Substitutions in an antibody Fv designed against a bacterial WGR domain

The target, from a bacterial WGR domain-containing protein: MAYLEYRDEQSEKFWQINIEGCSHTVTFGRIGTKGQSKTKTFASAEKCEKDAAKLIQSKKAKGYVAPGETPQTKAPAESLLATTLSAA

The starting Fv: VH: QVQLVQSGAEVKKPGASVKVSCKASGYTFTDYEMHWVRQAPGQGLEWMGTIDPENGKANYAQKFQGRVSMTRDTSTSTVYMELSSLRYEDTAVYYCARWQTFYSSRSNWPSYSGLAYWGQGTLVTVSS VL: QSVLTQPASVSGSPGQSITISCTGTSSDDDDDDVVSWYQQHPGKAPKLMIYEDSKRPSGVSSRFSGSKSGNTASLTISGLQAEDEADYYCFSYDSKSDYVFGGGTKLTVL

Predicted structure:
């Protein structure tokens, strides 16, 4: 459902989340690998989707971006170079 | 049903290279990454790298970058690990190992976690 | 460089519960790590005991349980038995070093 990447001078990593029914699976690792994953099951699909949205926003706040986007928190101190990541 | 069978023990001199094989059976070979892990006598487990047999792309632990090469042959369902410029401290048992894949009953989304399948190990001894 | 720290040894008596710790790096991005645990008897390949922090593969006794809180994962063995005497390793992803094993813990059953 969502796929995000984080890059700096020493890191190339991905983070992905897929939602199916009441469960979500997070997969992460170095870009170009299959990575490791973790599945969590919730009492309802609504609780699962809310948790997934929270995780996505947390990752974006840490500088993870969709492919082709410029990370807001990764840019040098000049805010004009940052891409707005929040929809809120 | 999943089986990983490795090549036999090897004795090498310092400066030589060794190539260890791992033949897979009982599953679709190209669907799963293969990891290599070594263990020196009396020591712990050390991750060396992984290879994706679908495209042959490998990712190596920094310690081994430049000395290790991982390849595969899809026609024989076999992965290879070659370690060059051998030193005495490379004496170890070398294992191939594969991720366990888990699926929920309501989805086909794979969950990769844990090295559930291991080869029997290959002892490589480096001595003069 | 190993970034997963385990005690070198632990011991317990038959019937006791013991816990083996695995403390990760001080990286502030710790919700991305997934820990698995391996048991190794002398001369044998490691065996997967716990995956995804706390899940057991089919065929692994319910006496083995895993948990994770913050940067520390724990393997707990309840109802300790002689055959549990082995080396135990945690394994995780370290974003700086890819995958890494902990240094290993020797469990002695007295």
């Amino acid at each position: 459902m969502a796929y995000l990447e984080y890059r700096d001078e020493q890191s190339e990593k991905f983070w992905q989340i897929n939602i199916e029914g009441c469960s979500h699976t997070v997969t992460f690792g170095r870009i170009g690998t299959k990575g490791q994953s973790k599945t969590k099951t919730f009492a309802s699909a609504e609780k699962c989707e809310k948790d997934a949205a929270k995780l996505i926003q947390s990752k974006k706040a840490k500088g993870y971006v969709a492919p082709g986007e410029t990370p807001q928190t990764k840019a040098p101190a000049e805010s004009l170079l940052a891409t707005t990541l929040s929809a809120a | 049903q999943v089986q990983l069978v490795q090549s036999g023990a090897e004795v090498k001199k310092p400066g030589a290279s060794v190539k260890v094989s791992c033949k897979a059976s009982g599953y679709t070979f190209t669907d799963y990454e293969m990891h290599w892990v070594r263990q020196a006598p009396g020591q712990g487990l050390e991750w060396m790298g992984t290879i994706d047999p679908e495209n042959g792309k490998a990712n190596y632990a920094q310690k081994f970058q430049g000395r290790v090469s991982m390849t595969r042959d899809t026609s024989t369902s076999t992965v290879y690990m070659e370690l060059s410029s051998l030193r005495y401290e490379d004496t170890a048992v070398y294992y191939c190992a594969r991720w366990q894949t888990f699926y929920s009953s309501r989805s086909n989304w794979p969950s990769y976690s844990g090295l559930a399948y291991w080869g029997q190990g290959t002892l490589v001894t480096v001595s003069s | 460089q190993s970034v997963l720290t385990q005690p070198a040894s632990v011991s317990g008596s038959p019937g006791q519960s013991i816990t083996i710790s695995c403390t990760g790096t001080s990286s502030d991005d710790d919700d991305d790590d997934v820990v698995s645990w391996y048991q190794q008897h002398p001369g044998k390949a490691p065996k997967l005991m716990i995956y995804e922090d706390s899940k057991r593969p089919s065929g692994v006794s319910s006496r083995f349980s895993g948990s994770k809180s913050g940067n520390t994962a724990s393997l707990t063995i309840s109802g300790l038995q002689a055959e549990d005497e082995a080396d135990y390793y945690c394994f995780s992803y370290d974003s700086k070093s890819d995958y890494v094993f902990g240094g290993g813990t020797k469990l002695t059953v007295l």

The site in question is a face of the target's beta sheet, together with the loop from Ile31 to Gly35 and a neighbouring helix. It offers aromatic side chains, several lysines and some acidic residues. All structures and binding effects here are computed, not measured. Numbering runs sequentially along each chain and follows no antibody scheme.

Variant 1 puts phenylalanine in place of light-chain Glu52, in CDR-L2, and predicted binding is weaker than for the starting design. Neither Fv settles into a reliable position on the target, so there are no contacts to explain the result. The glutamate stays.

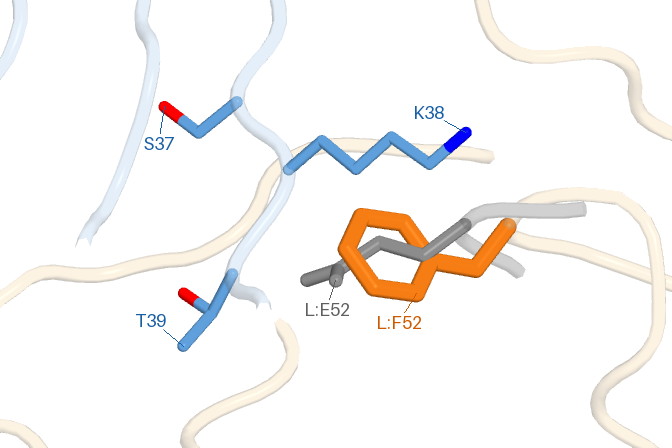
Phenylalanine in place of light-chain Glu52, with the old side chain gray, the new one orange, and target Ser37, Lys38 and Thr39 blue. Throughout, dashed lines are the polar contacts of just the one model drawn; the text follows the consensus of the predictions, so the two can differ.

Variant 2 has glutamate in place of light-chain Asp32, in CDR-L1, and the change seems to help predicted binding. The complex now has a well-defined arrangement, in which the glutamate lies against target Trp15 and Phe28 and forms a salt bridge with target Lys59. The charge is unchanged, so the likely benefit is reach: an extra methylene can rest on the rings while the carboxylate meets the lysine. This becomes the best design so far.

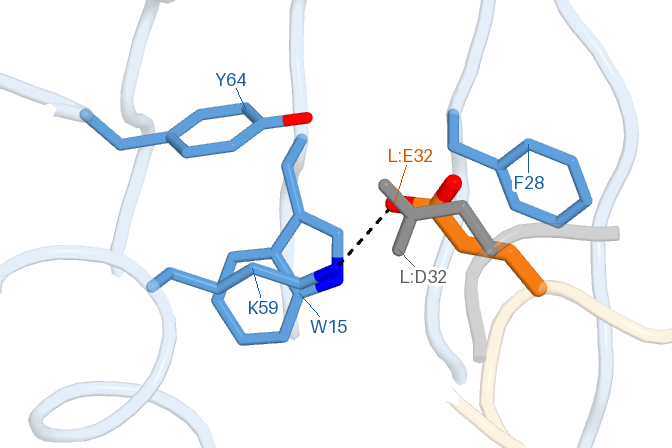
Glutamate in place of light-chain Asp32, with target Trp15, Phe28, Lys59 and Tyr64.

In variant 3, aspartate in place of heavy-chain Glu33, in CDR-H1, is predicted to make a much tighter binder than the best design so far. The glutamate rests on target Lys34 and hydrogen bonds to the backbone of target Gly35. Aspartate keeps these contacts, and adds packing on target Thr33 and a hydrogen bond to the Lys34 backbone. The shorter side chain probably holds its carboxylate at a better distance from the loop's amides. Elsewhere, light-chain Tyr99 gains contact with target Gln36, and heavy-chain Trp109 leaves target Gln16. The aspartate is carried forward.

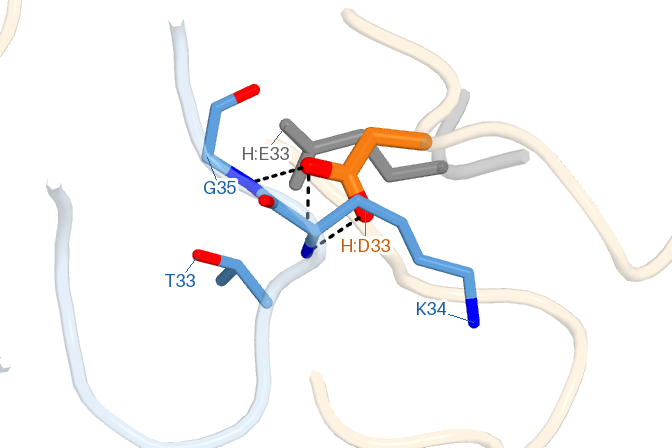
Aspartate in place of heavy-chain Glu33, with target Thr33, Lys34 and Gly35.

Variant 4 carries isoleucine in place of heavy-chain Trp109, in CDR-H3, and modelled affinity roughly matches the best design so far. Tryptophan lies against target Asn18, which isoleucine only grazes, and light-chain Asp29 loses its packing on target Lys62. Neither contact appears to contribute much. With nothing gained, tryptophan stays.

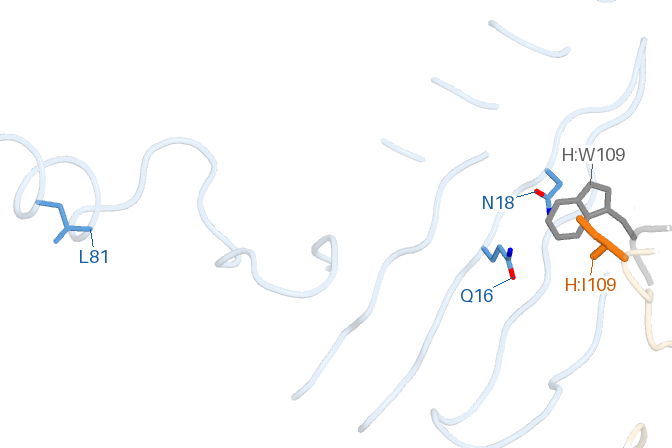
Isoleucine in place of heavy-chain Trp109, with target Gln16, Asn18 and Leu81.

Variant 5, with tyrosine in place of light-chain Ser95 in CDR-L3, is predicted to bind more weakly than the best design so far. The serine's backbone hydrogen bonds to target Lys13, whereas tyrosine packs against that lysine without the bond. The bulky ring may cost more to accommodate than its packing returns. Serine is kept.

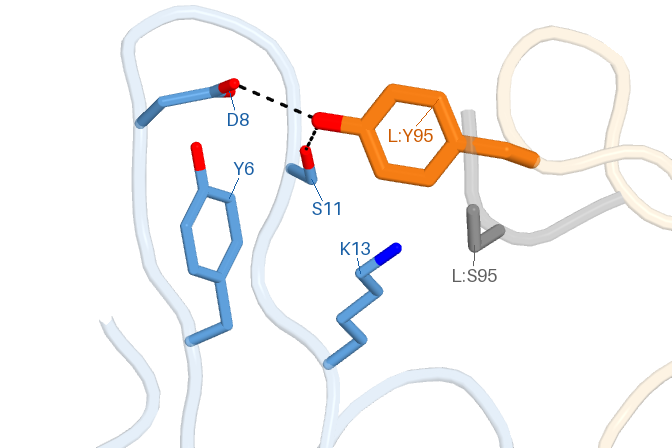
Tyrosine in place of light-chain Ser95, with target Tyr6, Asp8, Ser11 and Lys13.

In variant 6, tyrosine in place of heavy-chain Pro110, in CDR-H3, seems to do nothing to predicted binding. Proline just brushes target Ser37, and tyrosine finds no lasting partner. Heavy-chain Trp109 picks up target Thr25 and the backbone of light-chain Ser97 bonds to target Arg30, while light-chain Asp29 stops packing on target Lys62. These shifts may simply balance, and the substitution is not adopted.

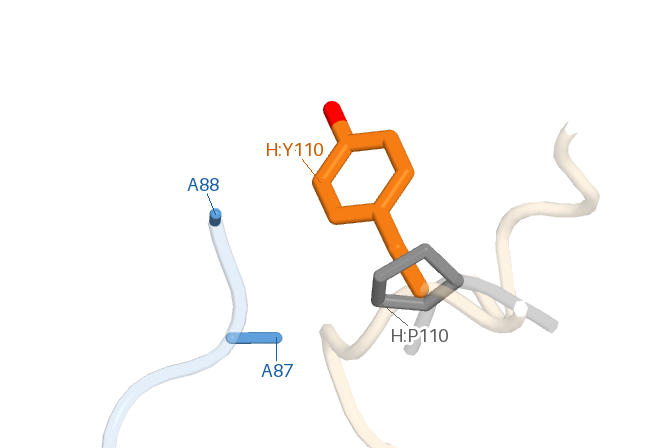
Tyrosine in place of heavy-chain Pro110, with target Ala87 and Ala88.

Variant 7 has arginine in place of light-chain Ser95, which is expected to make the Fv neither tighter nor looser than the best design so far. The backbone bond to target Lys13 gives way to a glancing contact, and light-chain Asp29 and Tyr99 lose their packing on target Lys62 and Gln36, respectively. Since arginine gives up the bond at no clear cost, tyrosine's penalty here more plausibly comes from its rigid ring. Serine again stays.

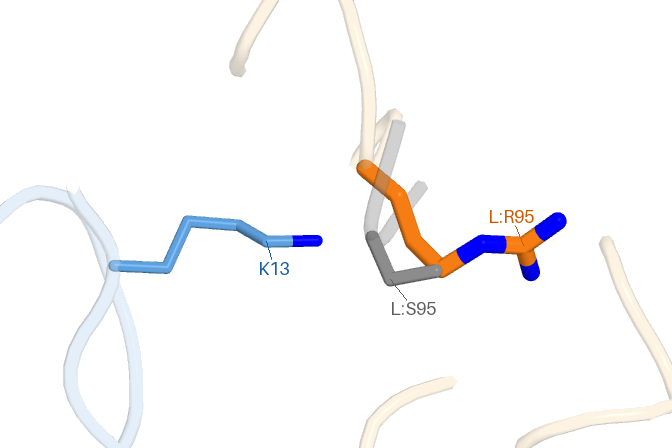
Arginine in place of light-chain Ser95, with target Lys13.

Variant 8 puts aspartate in place of heavy-chain Ser111, in CDR-H3, and computed affinity falls far below the best design so far. Serine sits lightly against target Thr25, Ser37 and Thr39. Aspartate makes a hydrogen bond to that Thr39, but heavy-chain Ser104 loses its bond to target Glu20. A carboxylate is costly to pull out of water, and these neutral hydroxyls probably cannot repay that cost. The substitution is dropped.

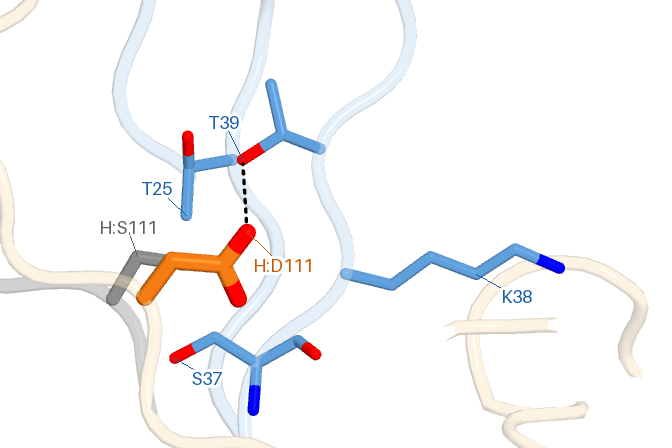
Aspartate in place of heavy-chain Ser111, with target Thr25, Ser37, Lys38 and Thr39.

Variant 9, with isoleucine in place of heavy-chain Thr50 in CDR-H2, is about equivalent to the best design so far in predicted binding. Either side chain only skims target Thr33, so trading a hydroxyl for hydrocarbon apparently buries little. Light-chain Asp29 and Tyr99 again lose their packing on target Lys62 and Gln36 without evident harm. Threonine is retained.

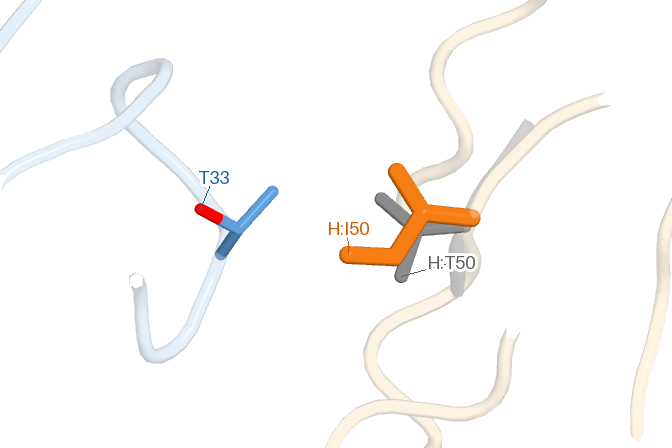
Isoleucine in place of heavy-chain Thr50, with target Thr33.

Variant 10 combines arginine in place of heavy-chain Lys57, in CDR-H2, with arginine in place of heavy-chain Ser107, in CDR-H3, and the pair seems to help predicted binding. At position 57, a hydrogen bond to the backbone of target Ile31 is exchanged for a salt bridge with target Glu12, a natural partner for a guanidinium group. At position 107, serine's bond to target Glu20 disappears and arginine makes no consistent contact. Heavy-chain Ser104 also releases Glu20, but heavy-chain Ser105 takes over through its backbone and side chain. The salt bridge or the rearranged loop could account for the gain, and neither substitution can be credited alone. Both enter the best design so far.

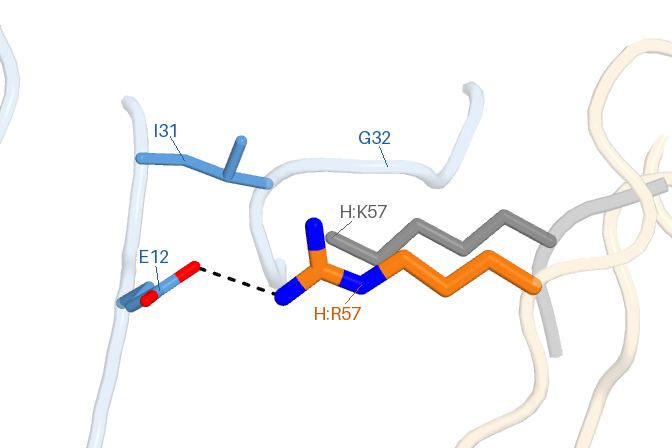
Arginine in place of heavy-chain Lys57, with target Glu12, Ile31 and Gly32.

In variant 11, tyrosine in place of light-chain Ser97, in CDR-L3, is predicted to give a looser binder than the best design so far. Serine has no persistent contact, while tyrosine lies against target Lys13, Phe28 and Gly29, and the backbone of light-chain Lys96 gains a bond to target Arg30. These added contacts do not explain the decline, though crowding is one possibility. Serine stays.

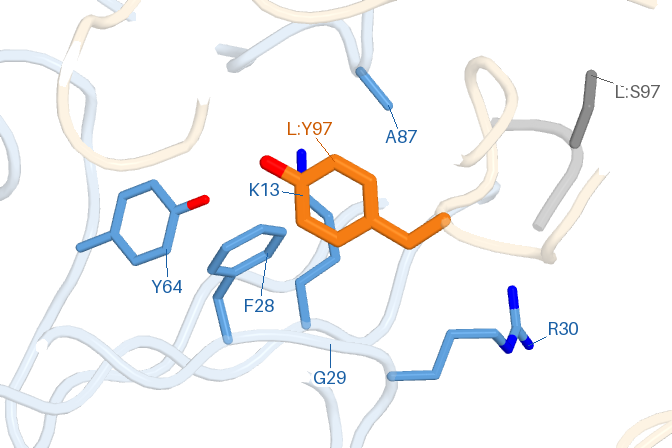
Tyrosine in place of light-chain Ser97, with the earlier Fv overlaid on the new pose, near target Lys13, Phe28, Gly29 and Arg30.

Variant 12 pairs phenylalanine in place of heavy-chain Tyr32, in CDR-H1, with tyrosine in place of light-chain Ser97, and modelled affinity decreases relative to the best design so far. Either ring at heavy-chain position 32 only grazes target Lys34, and the new tyrosine again meets target Lys13, Phe28 and Gly29. Heavy-chain Arg57 now rests on target Gly32 and heavy-chain Asn59 bonds to target Arg30, but heavy-chain Asn55 loses its bond to the Gly32 backbone. The light-chain tyrosine is the likelier cause, since it is unfavorable by itself. Neither substitution is kept.

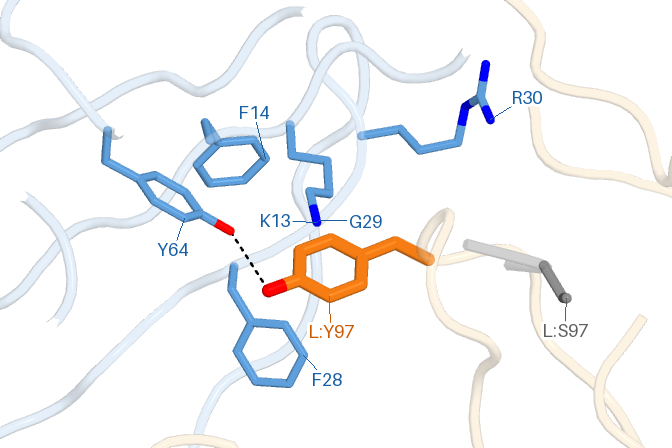
Tyrosine in place of light-chain Ser97 in the paired variant, with the earlier Fv overlaid on the new pose, near target Lys13, Phe14, Phe28 and Gly29.

Variant 13 puts tyrosine in place of heavy-chain Pro110, now alongside the arginines from variant 10, and predicted binding is weaker than for the best design so far. Proline lightly touches target Thr27 and Ser37, and tyrosine again finds no stable partner. Heavy-chain Ser105 loses its hold on target Glu20, which returns to heavy-chain Ser104. Proline may support the loop shape that presents Ser105, which would explain why the same substitution is neutral before that arrangement exists. Proline stays.

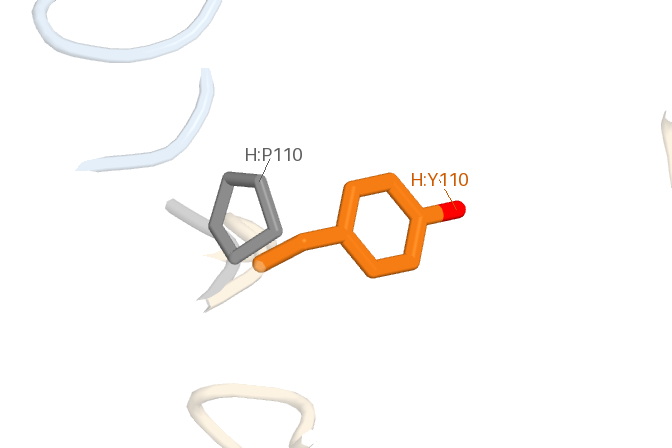
Tyrosine in place of heavy-chain Pro110, with the earlier Fv overlaid on the new pose and no target residue near enough to draw.

In variant 14, glutamate in place of heavy-chain Asp33 seems to hurt predicted binding badly. Glutamate keeps the packing and backbone bond at target Lys34 but loses target Thr33 and Gly35. Heavy-chain Thr30, Asn55 and Ser105 also lose hydrogen bonds to target Lys34, Gly32 and Glu20, respectively. New contacts from heavy-chain Asn59 to target Arg30 and from light-chain Tyr93 to target Gly29 evidently do not compensate. The reversal agrees with variant 3 and suggests that one extra methylene unsettles the fit around the whole target loop. Aspartate is retained.

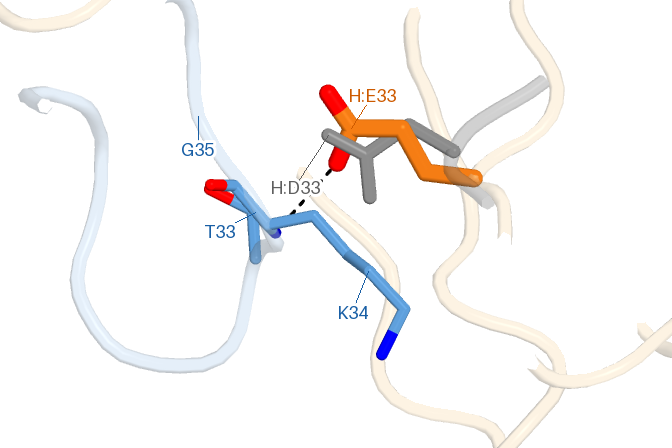
Glutamate in place of heavy-chain Asp33, with target Thr33, Lys34 and Gly35.

Variant 15 has only phenylalanine in place of heavy-chain Tyr32, and is expected to bind about as tightly as the best design so far. The marginal contact with target Lys34 persists and no other contact changes. The hydroxyl looks dispensable, which supports blaming the light-chain tyrosine in variant 12. The substitution is not adopted.

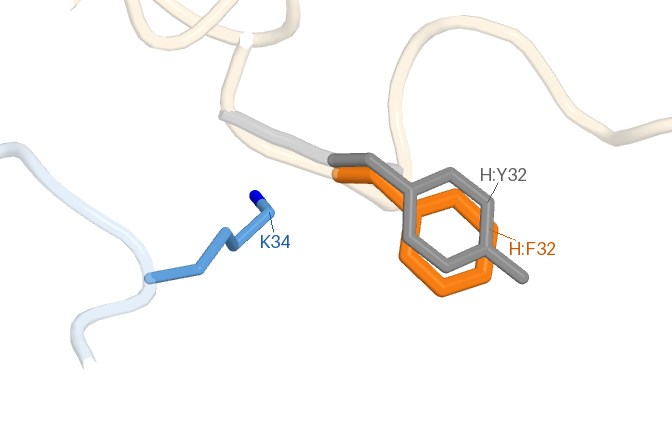
Phenylalanine in place of heavy-chain Tyr32, with target Lys34.

Variant 16 carries alanine in place of heavy-chain Thr101, in CDR-H3, and computed affinity is about level with the best design so far. Neither residue engages the target consistently, so trimming the side chain presumably removes little of use. Threonine stays.

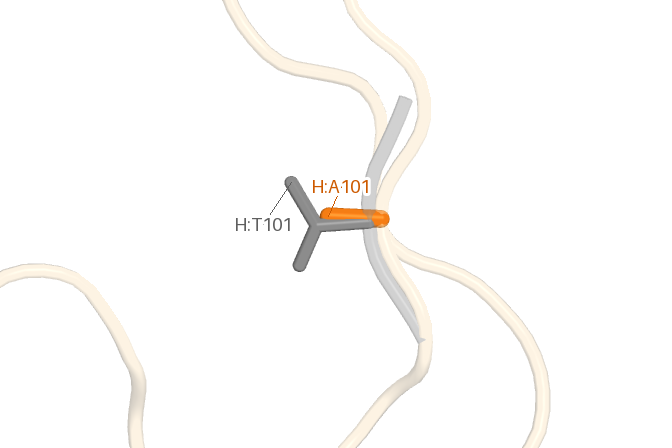
Alanine in place of heavy-chain Thr101, with no target residue near enough to draw.

The best design overall is variant 10, which has a well-defined modelled interface and is predicted to bind far better than the start. It carries glutamate in place of light-chain Asp32, aspartate in place of heavy-chain Glu33, and arginines in place of heavy-chain Lys57 and Ser107.

Its sequence: VH: QVQLVQSGAEVKKPGASVKVSCKASGYTFTDYDMHWVRQAPGQGLEWMGTIDPENGRANYAQKFQGRVSMTRDTSTSTVYMELSSLRYEDTAVYYCARWQTFYSSRRNWPSYSGLAYWGQGTLVTVSS VL: QSVLTQPASVSGSPGQSITISCTGTSSDDDDEDVVSWYQQHPGKAPKLMIYEDSKRPSGVSSRFSGSKSGNTASLTISGLQAEDEADYYCFSYDSKSDYVFGGGTKLTVL

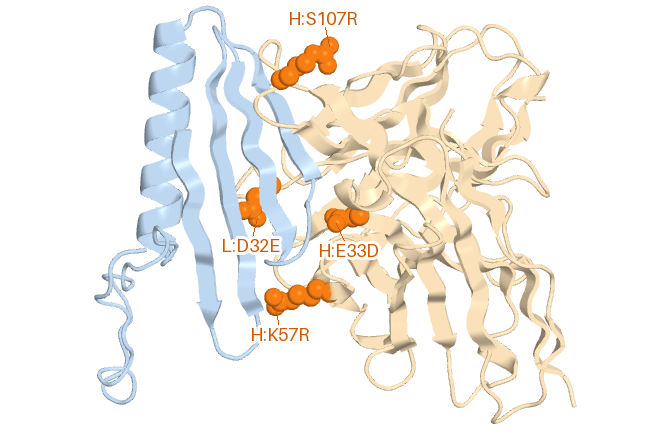
The whole final complex, with the target pale blue, the Fv pale orange and the side chains that differ from the start as orange spheres.

Against this target, the predictions favor acidic side chains of a length matched to their position. Heavy-chain position 33 does much better with the short aspartate against the backbone of target Lys34 and Gly35, while heavy-chain Asp52 and Glu54 pair with that lysine's charge. Light-chain position 32 prefers the longer glutamate, lying across target Trp15 and Phe28 to reach Lys59. In the modelled complex, light-chain Asp29 and Asp31 also engage the target's helical lysines, light-chain Asp53 pairs with target Lys38, and light-chain Asp98 with target Arg30. Heavy-chain Trp99 and Tyr112 cover the target from Lys34 to Ser37, although none of these supporting residues is tested by substitution.

The predictions also favor the heavy-chain arginines at 57 and 107 as a pair, with Arg57 reaching target Glu12 and CDR-H3 holding target Glu20, and in that setting they favor keeping heavy-chain Pro110. Heavy-chain positions 32, 50, 101 and 109 tolerate the substitutions tried but gain nothing. The changes they argue against are aspartate at heavy-chain 111, tyrosine at light-chain 95 or 97, and phenylalanine in place of light-chain Glu52, which lies against target Lys38 in the final complex. At heavy-chain 111 and light-chain 97, a small, neutral serine is predicted to serve better than the larger replacement, even though that replacement touches the target more.